Student: The target is the HNH nuclease domain-containing protein from the PVC group of bacteria: MYKHVLLDFQERKCFYCHDVLRGGIDVDHFIAWSRYPTDLGHNFVLAHPRCNNAKSDYLAAEQHLHKWAERNRLRSAELAERLRDANLPHENAASIRITEWAYEQVEKAHGQVWISDAEFQHLGVRWRELLVA
The binder is a nanobody, and its starting sequence is: QVKLEESGGGSVQAGGSLRLSCAASGHVSSNTVMGWFRQVPGKEREGVARILRAIDITWYADSVRDRFTISQDNAKNTVYLQMNSLKLEDTAIYYCTLVLFNFGVKFSRTEVWGQGTQVTVSS

Co-folded model of the target and the binder:
């Protein structure tokens, strides 16, 4: 159910690496379940199992955050309609607040965010602008 | 060591109400998740309600949505579960939970569970 809704939004490409999704496709929590255990539709992306596994429960780096925020802002009504039609729980405002909270905690802890594979970087100082832009 | 003190359980007729309380002892920041799971004997535990205390974001299982309300008193490190319009299927042992987070280099979490309190709904 999530796959059909999200495939169109991602042009059938992995959210993280942007390569074509073939074979195994994971419905991934953008903010990992272990950080906030809820299934809000705006928190889901499609990814290769290998990308999902590599990301684990880390926060995604700013380039990924930017893509997530743009999808949820620019296509908010369309995404909400598709999720509603599929009877999937969703709330964009709550998803944004949870994401902001999660990134704030990593920022305060001077933590790292996940880029790809085994690559990480420290969270930059302007990540909040990505959630509003 | 954080401990959870649960109270408010008991027996009630269907359609009635109960209020559960759970207080966390020790120094506990608001950057935690508190809530309840419940377990019917012979079945797996299921989440009932939770609150991310720092930003006051709540979640409810579909089976209790609109009947149960979770709330908090941050000064007392206490959460409350107001259970209204109780049904026979709400009979279970209710466990308070607390999630502590470590946001350092490697993210981690620790779950603390209460001893559970019996809620019994009769016709």
């Amino acid at each position: 159910m999530y796959k059909h809704v999200l495939l169109d939004f991602q042009e059938r490409k992995c959210f993280y690496c942007h390569d074509v999704l073939r074979g195994g496709i994971d419905v991934d929590h953008f903010i990992a379940w272990s950080r906030y255990p809820t299934d809000l539709g705006h928190n889901f992306v499609l990814a290769h199992p290998r990308c999902n596994n590599a990301k684990s429960d880390y926060l995604a780096a700013e380039q990924h955050l930017h893509k997530w925020a743009e999808r949820n802002r620019l296509r908010s009504a369309e995404l909400a309609e598709r999720l509603r039609d599929a009877n999937l729980p969703h709330e964009n405002a709550a998803s944004i607040r949870i994401t902001e909270w999660a990134y704030e905690q990593v920022e305060k802890a001077h933590g790292q965010v996940w880029i790809s594979d085994a690559e990480f970087q420290h969270l930059g100082v302007r990540w909040r602008e990505l959630l509003v832009a | 060591q954080v401990k959870l003190e649960e109270s408010g359980g008991g027996s009630v007729q269907a359609g009635g109400s109960l209020r559960l309380s759970c207080a966390a002892s020790g120094h506990v920041s608001s950057n935690t998740v508190m809530g309840w799971f419940r377990q019917v004997p012979g079945k797996e535990r299921e989440g009932v309600a939770r609150i991310l205390r720092a930003i006051d974001i709540t979640w409810y299982a579909d089976s209790v949505r609109d009947r149960f309300t979770i709330s908090q008193d941050n000064a007392k490190n206490t959460v409350y579960l107001q259970m209204n319009s109780l049904k026979l299927e709400d009979t279970a042992i209710y466990y308070c939970t607390l999630v502590l987070f470590n946001f350092g280099v490697k993210f981690s979490r620790t779950e603390v569970w209460g001893q559970g309190t019996q809620v019994t709904v009769s016709s």
Residues are numbered straight along each chain. Every structure and every change in binding here comes from a structure prediction model's confidence in the interface; nothing has been tested in the lab.

Student: The first edit is Phe103→Asn, in CDR3. In the starting design, Phe103 lies against Trp101 and Gln105 of the target. Is this variant a predicted improvement over the reference?

Tutor: No, it's a large step backward in the predictions, so the starting design stays the reference. The model no longer places Asn103 with any confidence, so there are no new contacts to read. A likely reason is that Asn is small and polar, and can't replace the greasy aromatic surface that Phe offers to the target's Trp101.

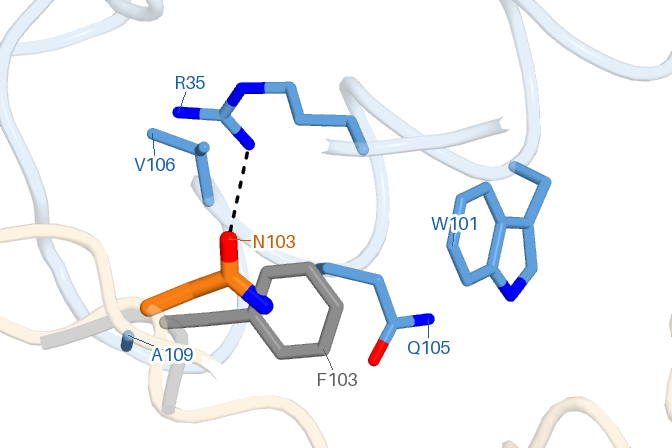
Close-up of Phe103→Asn, with the old side chain in gray, the new one in orange, and target residues including Arg35, Trp101 and Gln105 in blue. These views use one predicted model apiece and draw its polar contacts as dashes; the text follows the consensus of the predictions, so the two can differ.

Student: Next is Leu52→Gly, in CDR2. Leu52 sits against Tyr36 and Trp101 of the target. What consequence does losing that whole side chain have for predicted binding?

Tutor: Binding is predicted to become stronger, by a plain margin, and Gly52 is carried forward. Gly52 now hydrogen-bonds to the target's Tyr36 through its own backbone. Around it, the binder's Val33 gains contact with Pro37, Ile55 with Tyr36, and Trp59 with Trp33. There are losses too: the hydrogen bonds from Asn31 to Trp101, from Arg50 to the backbone of Pro37, and from the backbone of Ile55 to Arg97. Perhaps removing the bulk of Leu lets the loop settle closer to Tyr36.

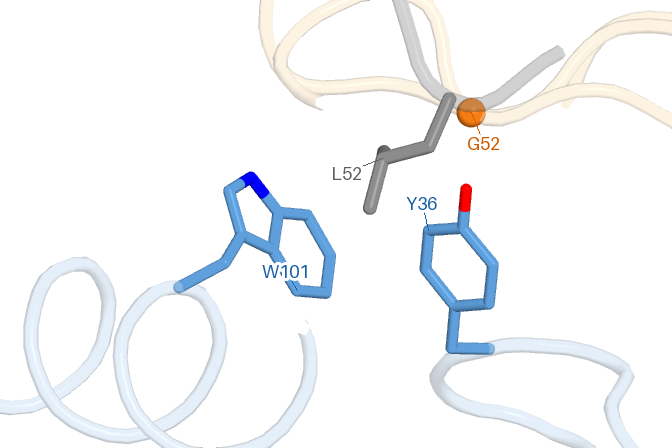
Close-up of Leu52→Gly, with the target's Tyr36 and Trp101.

Student: Now two edits in CDR2 together, Gly52→Asp + Asp56→Asn. Gly52 makes that backbone hydrogen bond to Tyr36, and Asp56 only grazes the same residue. Is predicted binding better afterwards, or not?

Tutor: Not. It's predicted to be much worse, and the reference keeps Gly52 and Asp56. Neither new residue gets a reliable position. The edits came as a pair, so neither can be blamed alone, but one possibility is that a charged side chain at 52 is unwelcome where Gly had none.

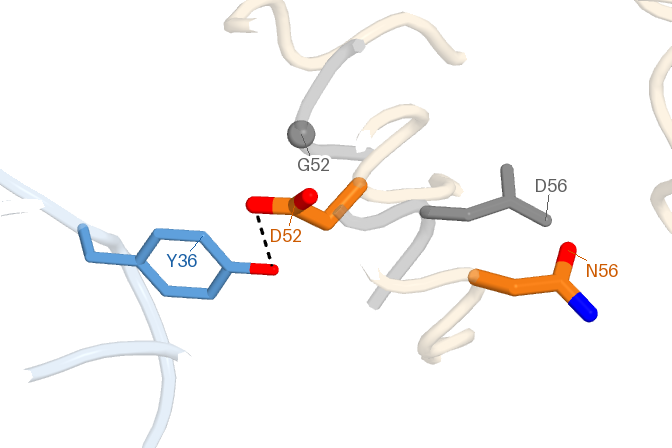
Close-up of Gly52→Asp + Asp56→Asn, with the target's Tyr36.

Student: Phe101→Trp swaps one aromatic for another in CDR3. The binder's Phe101 rests on Arg35 and Trp101 of the target. Does the edit strengthen or weaken the predicted complex?

Tutor: It weakens it, and by a lot, so Phe101 stays in the reference. The model finds no dependable placement for the binder's new Trp101. Both side chains are aromatic, so aromaticity alone isn't enough here; the larger Trp may simply not fit the space that Phe fills.

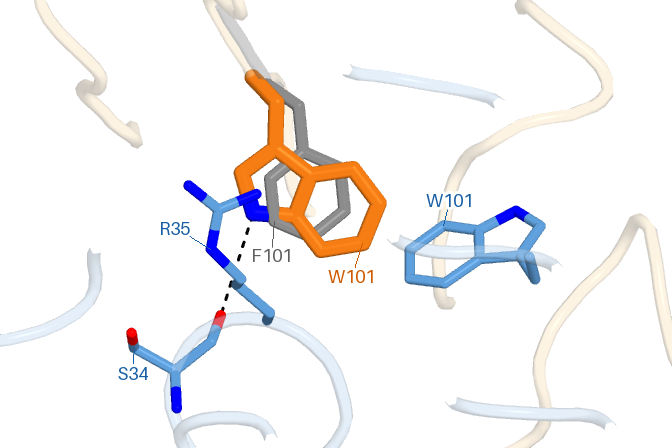
Close-up of Phe101→Trp in the binder, with the target's Ser34, Arg35 and Trp101.

Student: Val33→Glu is in CDR1, where Val33 touches Tyr36 and Pro37 of the target. If this were the only difference from the reference, would predicted binding remain the same?

Tutor: No, it would decrease sharply, according to the model. Val33 is kept. Glu33 has no settled pose to describe. Val is small and nonpolar, which suits a Pro and the ring of a Tyr; Glu probably pays a price for bringing a negative charge to that surface.

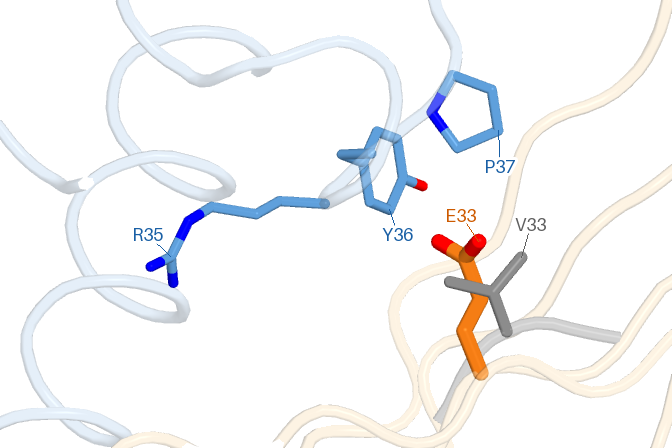
Close-up of Val33→Glu, with the target's Arg35, Tyr36 and Pro37.

Student: Another CDR2 pair: Gly52→Arg + Ile55→Leu. Gly52 has its backbone hydrogen bond to Tyr36, while Ile55 covers Tyr36, Arg97, Ile98 and Trp101 of the target. Is this variant a predicted improvement?

Tutor: No, the prediction is a big step backward, and both original residues stay. Neither Arg52 nor Leu55 is placed with confidence. The pair can't be split. Arg is long and charged where Gly has no side chain at all, so it's a reasonable suspect, but the Leu may contribute too.

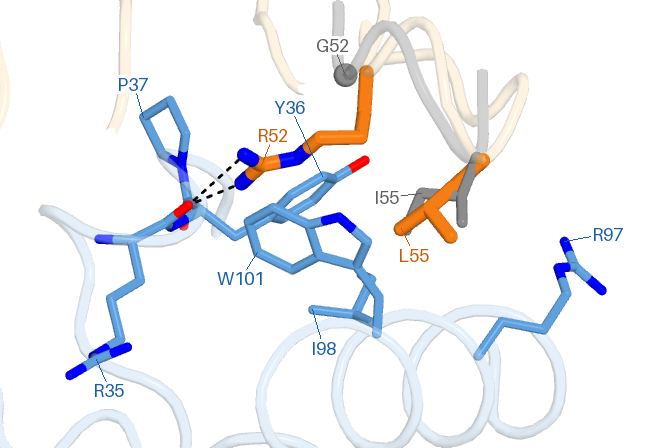
Close-up of Gly52→Arg + Ile55→Leu, with target residues including Tyr36, Arg97, Ile98 and Trp101.

Student: Val33→Met + Ile57→Leu joins CDR1 and CDR2. Val33 touches Tyr36 and Pro37. Ile57 lies against Tyr36, Ala94, Arg97 and Ile98 of the target, and its backbone hydrogen-bonds to Tyr36. What consequence do these edits have for predicted binding?

Tutor: Binding is predicted to become far weaker, so Val33 and Ile57 remain. Again the model can't settle either new side chain. All the residues involved are nonpolar, so a loss of greasy character doesn't explain the result. Shape may matter, but this pair can't show at which position.

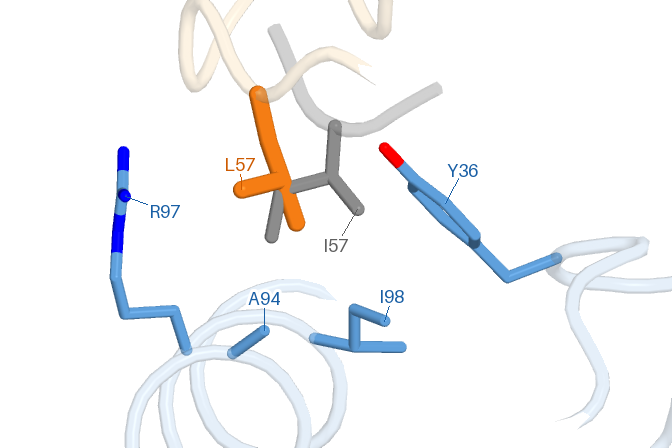
Close-up of Ile57→Leu from this paired variant, with the target's Tyr36, Ala94, Arg97 and Ile98.

Student: Ile57→Tyr tests that CDR2 position alone, with the same four target neighbors and the same backbone hydrogen bond at stake. Is predicted binding better after it, or not?

Tutor: Not. It's predicted to be much worse, and Ile57 stays. Tyr57 has no trustworthy pose. Tyr is considerably larger than Ile and carries a polar hydroxyl, so either its size or its polarity could be the problem.

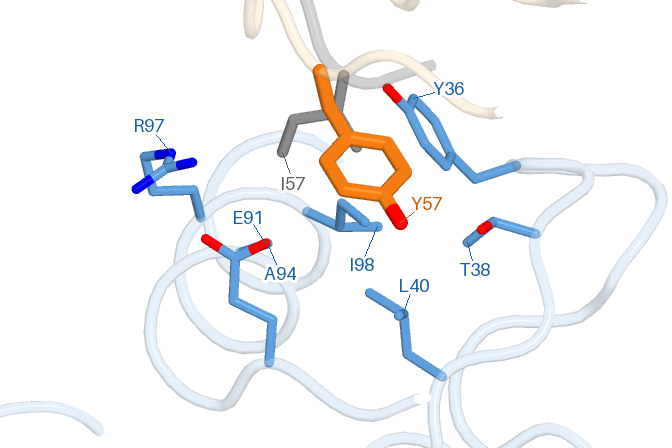
Close-up of Ile57→Tyr, with target residues including Tyr36, Ala94, Arg97 and Ile98.

Student: Ser30→Arg + Ala54→Asp puts a charge in CDR1 and another in CDR2. Ser30 has no lasting contact with the target, and Ala54 just reaches Trp101. Does the pair strengthen or weaken the predicted complex?

Tutor: It strengthens it, by a plain margin in the predictions, and both edits are carried forward. Asp54 now rests firmly against the target's Trp101, while Arg30 still has no stable partner. The contacts therefore point toward Asp54, which has more to reach with than Ala, but the pair alone doesn't prove which edit matters.

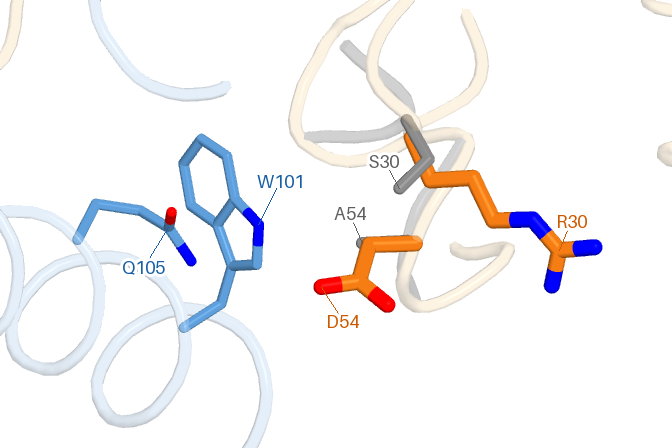
Close-up of Ser30→Arg + Ala54→Asp, with the target's Trp101 and Gln105.

Student: Back to CDR3 with Phe103→Lys. Phe103 is still against Trp101 and Gln105 of the target. If this were the only difference from the reference, would predicted binding remain the same?

Tutor: No, it would decrease greatly in the model's view, and Phe103 stays. Lys103 isn't confidently positioned. Lys is long enough to reach, but it's charged and has no ring. Together with the Asn result, that suggests this spot needs a nonpolar, probably aromatic, side chain.

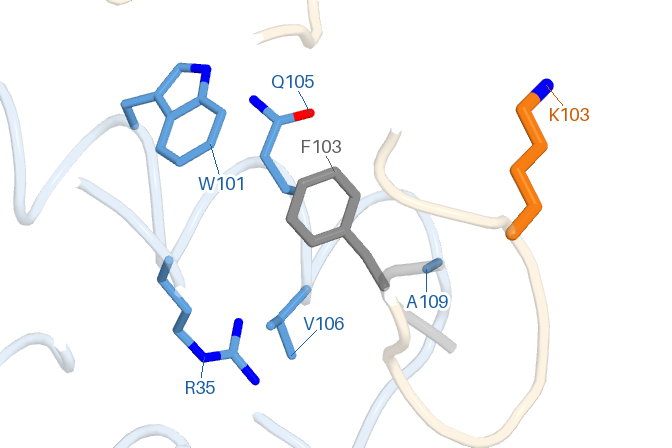
Close-up of Phe103→Lys laid onto the earlier design's pose, with target residues including Arg35, Trp101 and Gln105.

Student: Asp54→Pro + Phe103→Asn changes CDR2 and CDR3 at once. Asp54 sits on the target's Trp101, and Phe103 on Trp101 and Gln105. Is this variant a predicted improvement over the reference?

Tutor: No, it's predicted to be a major step backward, so Asp54 and Phe103 are kept. Neither replacement has a reliable pose. Phe103→Asn was already very damaging by itself in the starting design, which may account for much of this. The effect of Pro54 stays unknown.

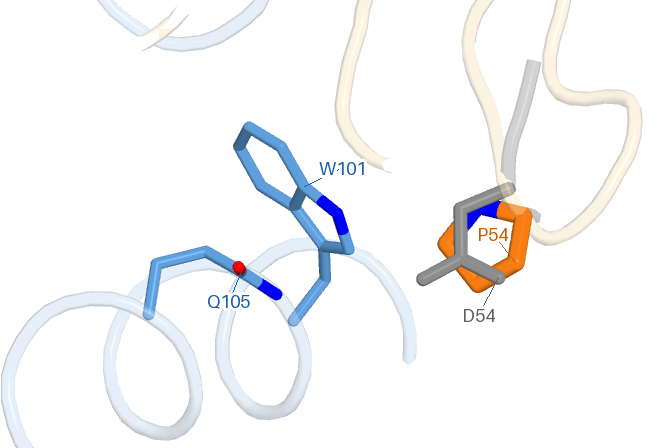
Close-up of Asp54→Pro from this paired variant, laid onto the earlier design's pose, with the target's Trp101 and Gln105.

Student: Phe107→Ser is also in CDR3. Phe107 now lies against Arg35 and Asp57 of the target. What consequence does the edit have for predicted binding?

Tutor: Binding is predicted to become much weaker, and the reference keeps Phe107. Ser107 has no dependable placement. Ser is small and polar, so it probably leaves uncovered much of the surface that the broad Phe ring fills.

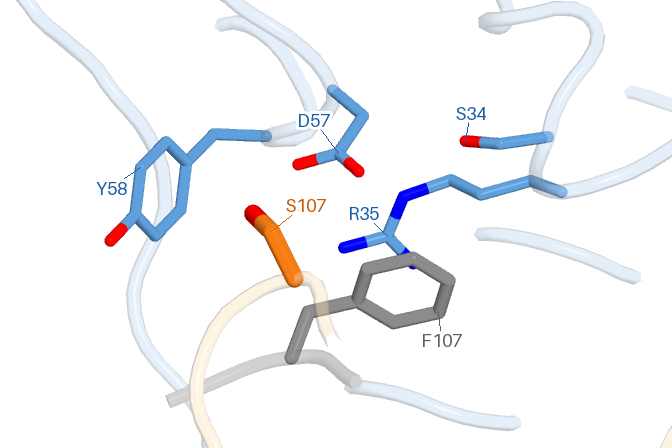
Close-up of Phe107→Ser laid onto the earlier design's pose, with the target's Ser34, Arg35, Asp57 and Tyr58.

Student: Ile57→Phe returns to CDR2. It's nonpolar like Ile, but aromatic. Ile57 still touches Tyr36, Ala94, Arg97 and Ile98, with its backbone bonded to Tyr36. Is predicted binding better after the edit, or not?

Tutor: Not. The prediction is much worse, and Ile57 stays again. Phe57 can't be placed with confidence. Phe lacks the hydroxyl of Tyr, so polarity isn't needed to explain the failures here; the bulk of an aromatic ring is the likelier trouble.

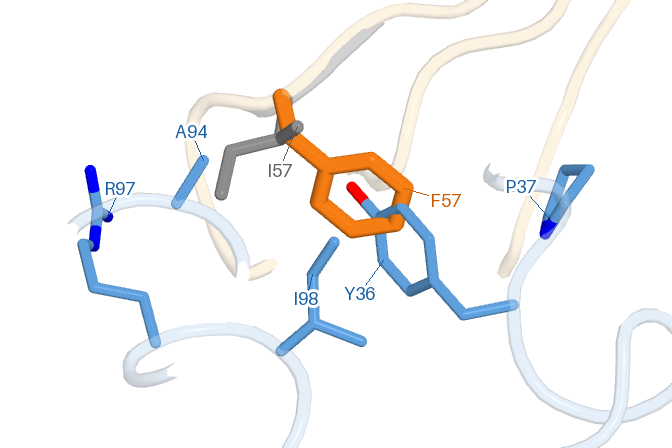
Close-up of Ile57→Phe laid onto the earlier design's pose, with the target's Tyr36, Pro37, Ala94, Arg97 and Ile98.

Student: Arg50→Phe, in CDR2, trades a charge for a ring. Arg50 leans on the target's Pro37. Does that strengthen or weaken the predicted complex?

Tutor: It strengthens it, by a plain predicted margin, and Phe50 joins the reference. Phe50 keeps the contact with Pro37 and adds one with the target's Trp33. A nonpolar aromatic ring probably suits a Trp and a Pro better than a charged side chain does.

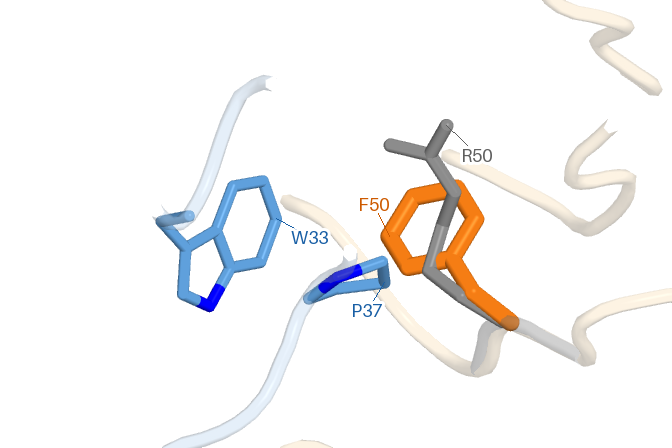
Close-up of Arg50→Phe, with the target's Trp33 and Pro37.

Student: Asp54→Gly strips the side chain from that CDR2 position. Asp54 both packs against the target's Trp101 and hydrogen-bonds to it. If this were the only difference from the reference, would predicted binding remain the same?

Tutor: No, it would decrease by a wide margin, the model suggests, so Asp54 stays. Gly54 has no lasting contact with the target. Phe103 also loses its hold on Trp101, and Arg30 ends up near the target's Lys108, another positive charge. Asn31 shifts too, now touching Trp101 and reaching Gln105 through its backbone instead of its side chain. The simplest reading is that Gly has no side chain to hold Trp101. With Arg30 unchanged, this also supports a real role for Asp54.

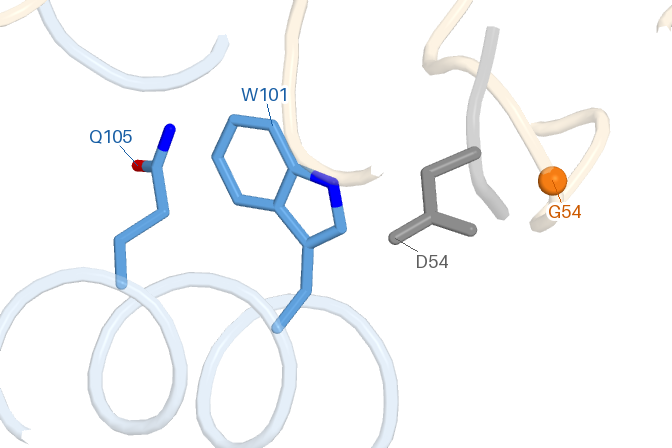
Close-up of Asp54→Gly, with the target's Trp101 and Gln105.

Student: Asp54→Tyr + Trp59→Thr changes two CDR2 positions. Asp54 has its packing and hydrogen bond with Trp101; Trp59 covers Trp33 and Pro37 and hydrogen-bonds to Asp39 of the target. Is this variant a predicted improvement?

Tutor: No, it's a plain step backward in the predictions, and both residues stay. Tyr54 still packs on Trp101 but lacks the hydrogen bond. Thr59 touches Tyr36, Pro37 and Thr38, and its side chain bonds to the backbone of Pro37, yet it loses Trp33 and Asp39. Elsewhere, Asn31 gains a hydrogen bond to Trp101 and the binder's Phe37 reaches Trp33. Those gains evidently don't compensate, though the pair doesn't reveal which edit costs more.

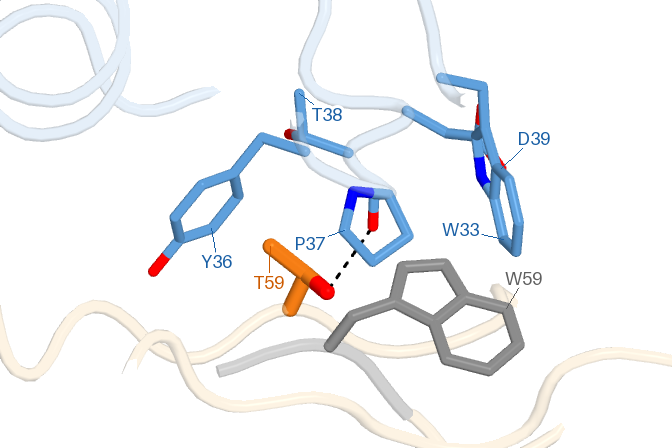
Close-up of Trp59→Thr from this paired variant, with the target's Trp33, Tyr36, Pro37, Thr38 and Asp39.

Student: So which design finishes as the best, and how does it compare with the start?

Tutor: The reference carrying Ser30→Arg, Arg50→Phe, Leu52→Gly and Ala54→Asp. It's predicted to bind far better than the starting design, though whether it really binds is unknown.
Best design: QVKLEESGGGSVQAGGSLRLSCAASGHVSRNTVMGWFRQVPGKEREGVAFIGRDIDITWYADSVRDRFTISQDNAKNTVYLQMNSLKLEDTAIYYCTLVLFNFGVKFSRTEVWGQGTQVTVSS

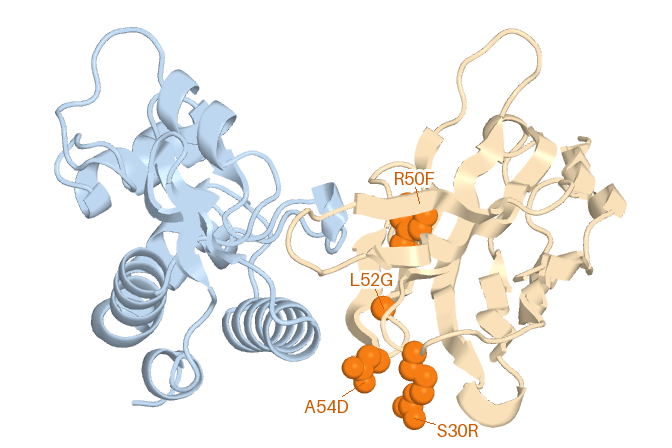
The whole final complex, with the target in pale blue, the binder in pale orange, and the side chains that differ from the start as orange spheres.

Student: What does this target want from a binder?

Tutor: The predictions favor a mostly nonpolar surface built around the target's Trp33, Tyr36, Pro37, Ile98 and Trp101, with a few well-placed polar contacts. In CDR3, keep Phe at 101, 103 and 107: polar replacements at 103 and 107 fare badly, and so does the larger Trp at 101. In CDR2, keep Ile57, since both Tyr and Phe fail there on their own; Leu failed only alongside another edit. Phe50 suits Trp33 and Pro37, and Asp54 suits Trp101, where Gly is much worse.

Position 52 favors Gly over Leu, and the charged residues tried there did badly, though always with a second edit. In CDR1, a small nonpolar Val33 is favored and Glu should be avoided; the case against Met is less certain. Keeping Ile55 and Trp59 is the cautious choice, as their replacements were tested only in pairs. Arg30 came in with Asp54 and has no clear contact, so its value remains open.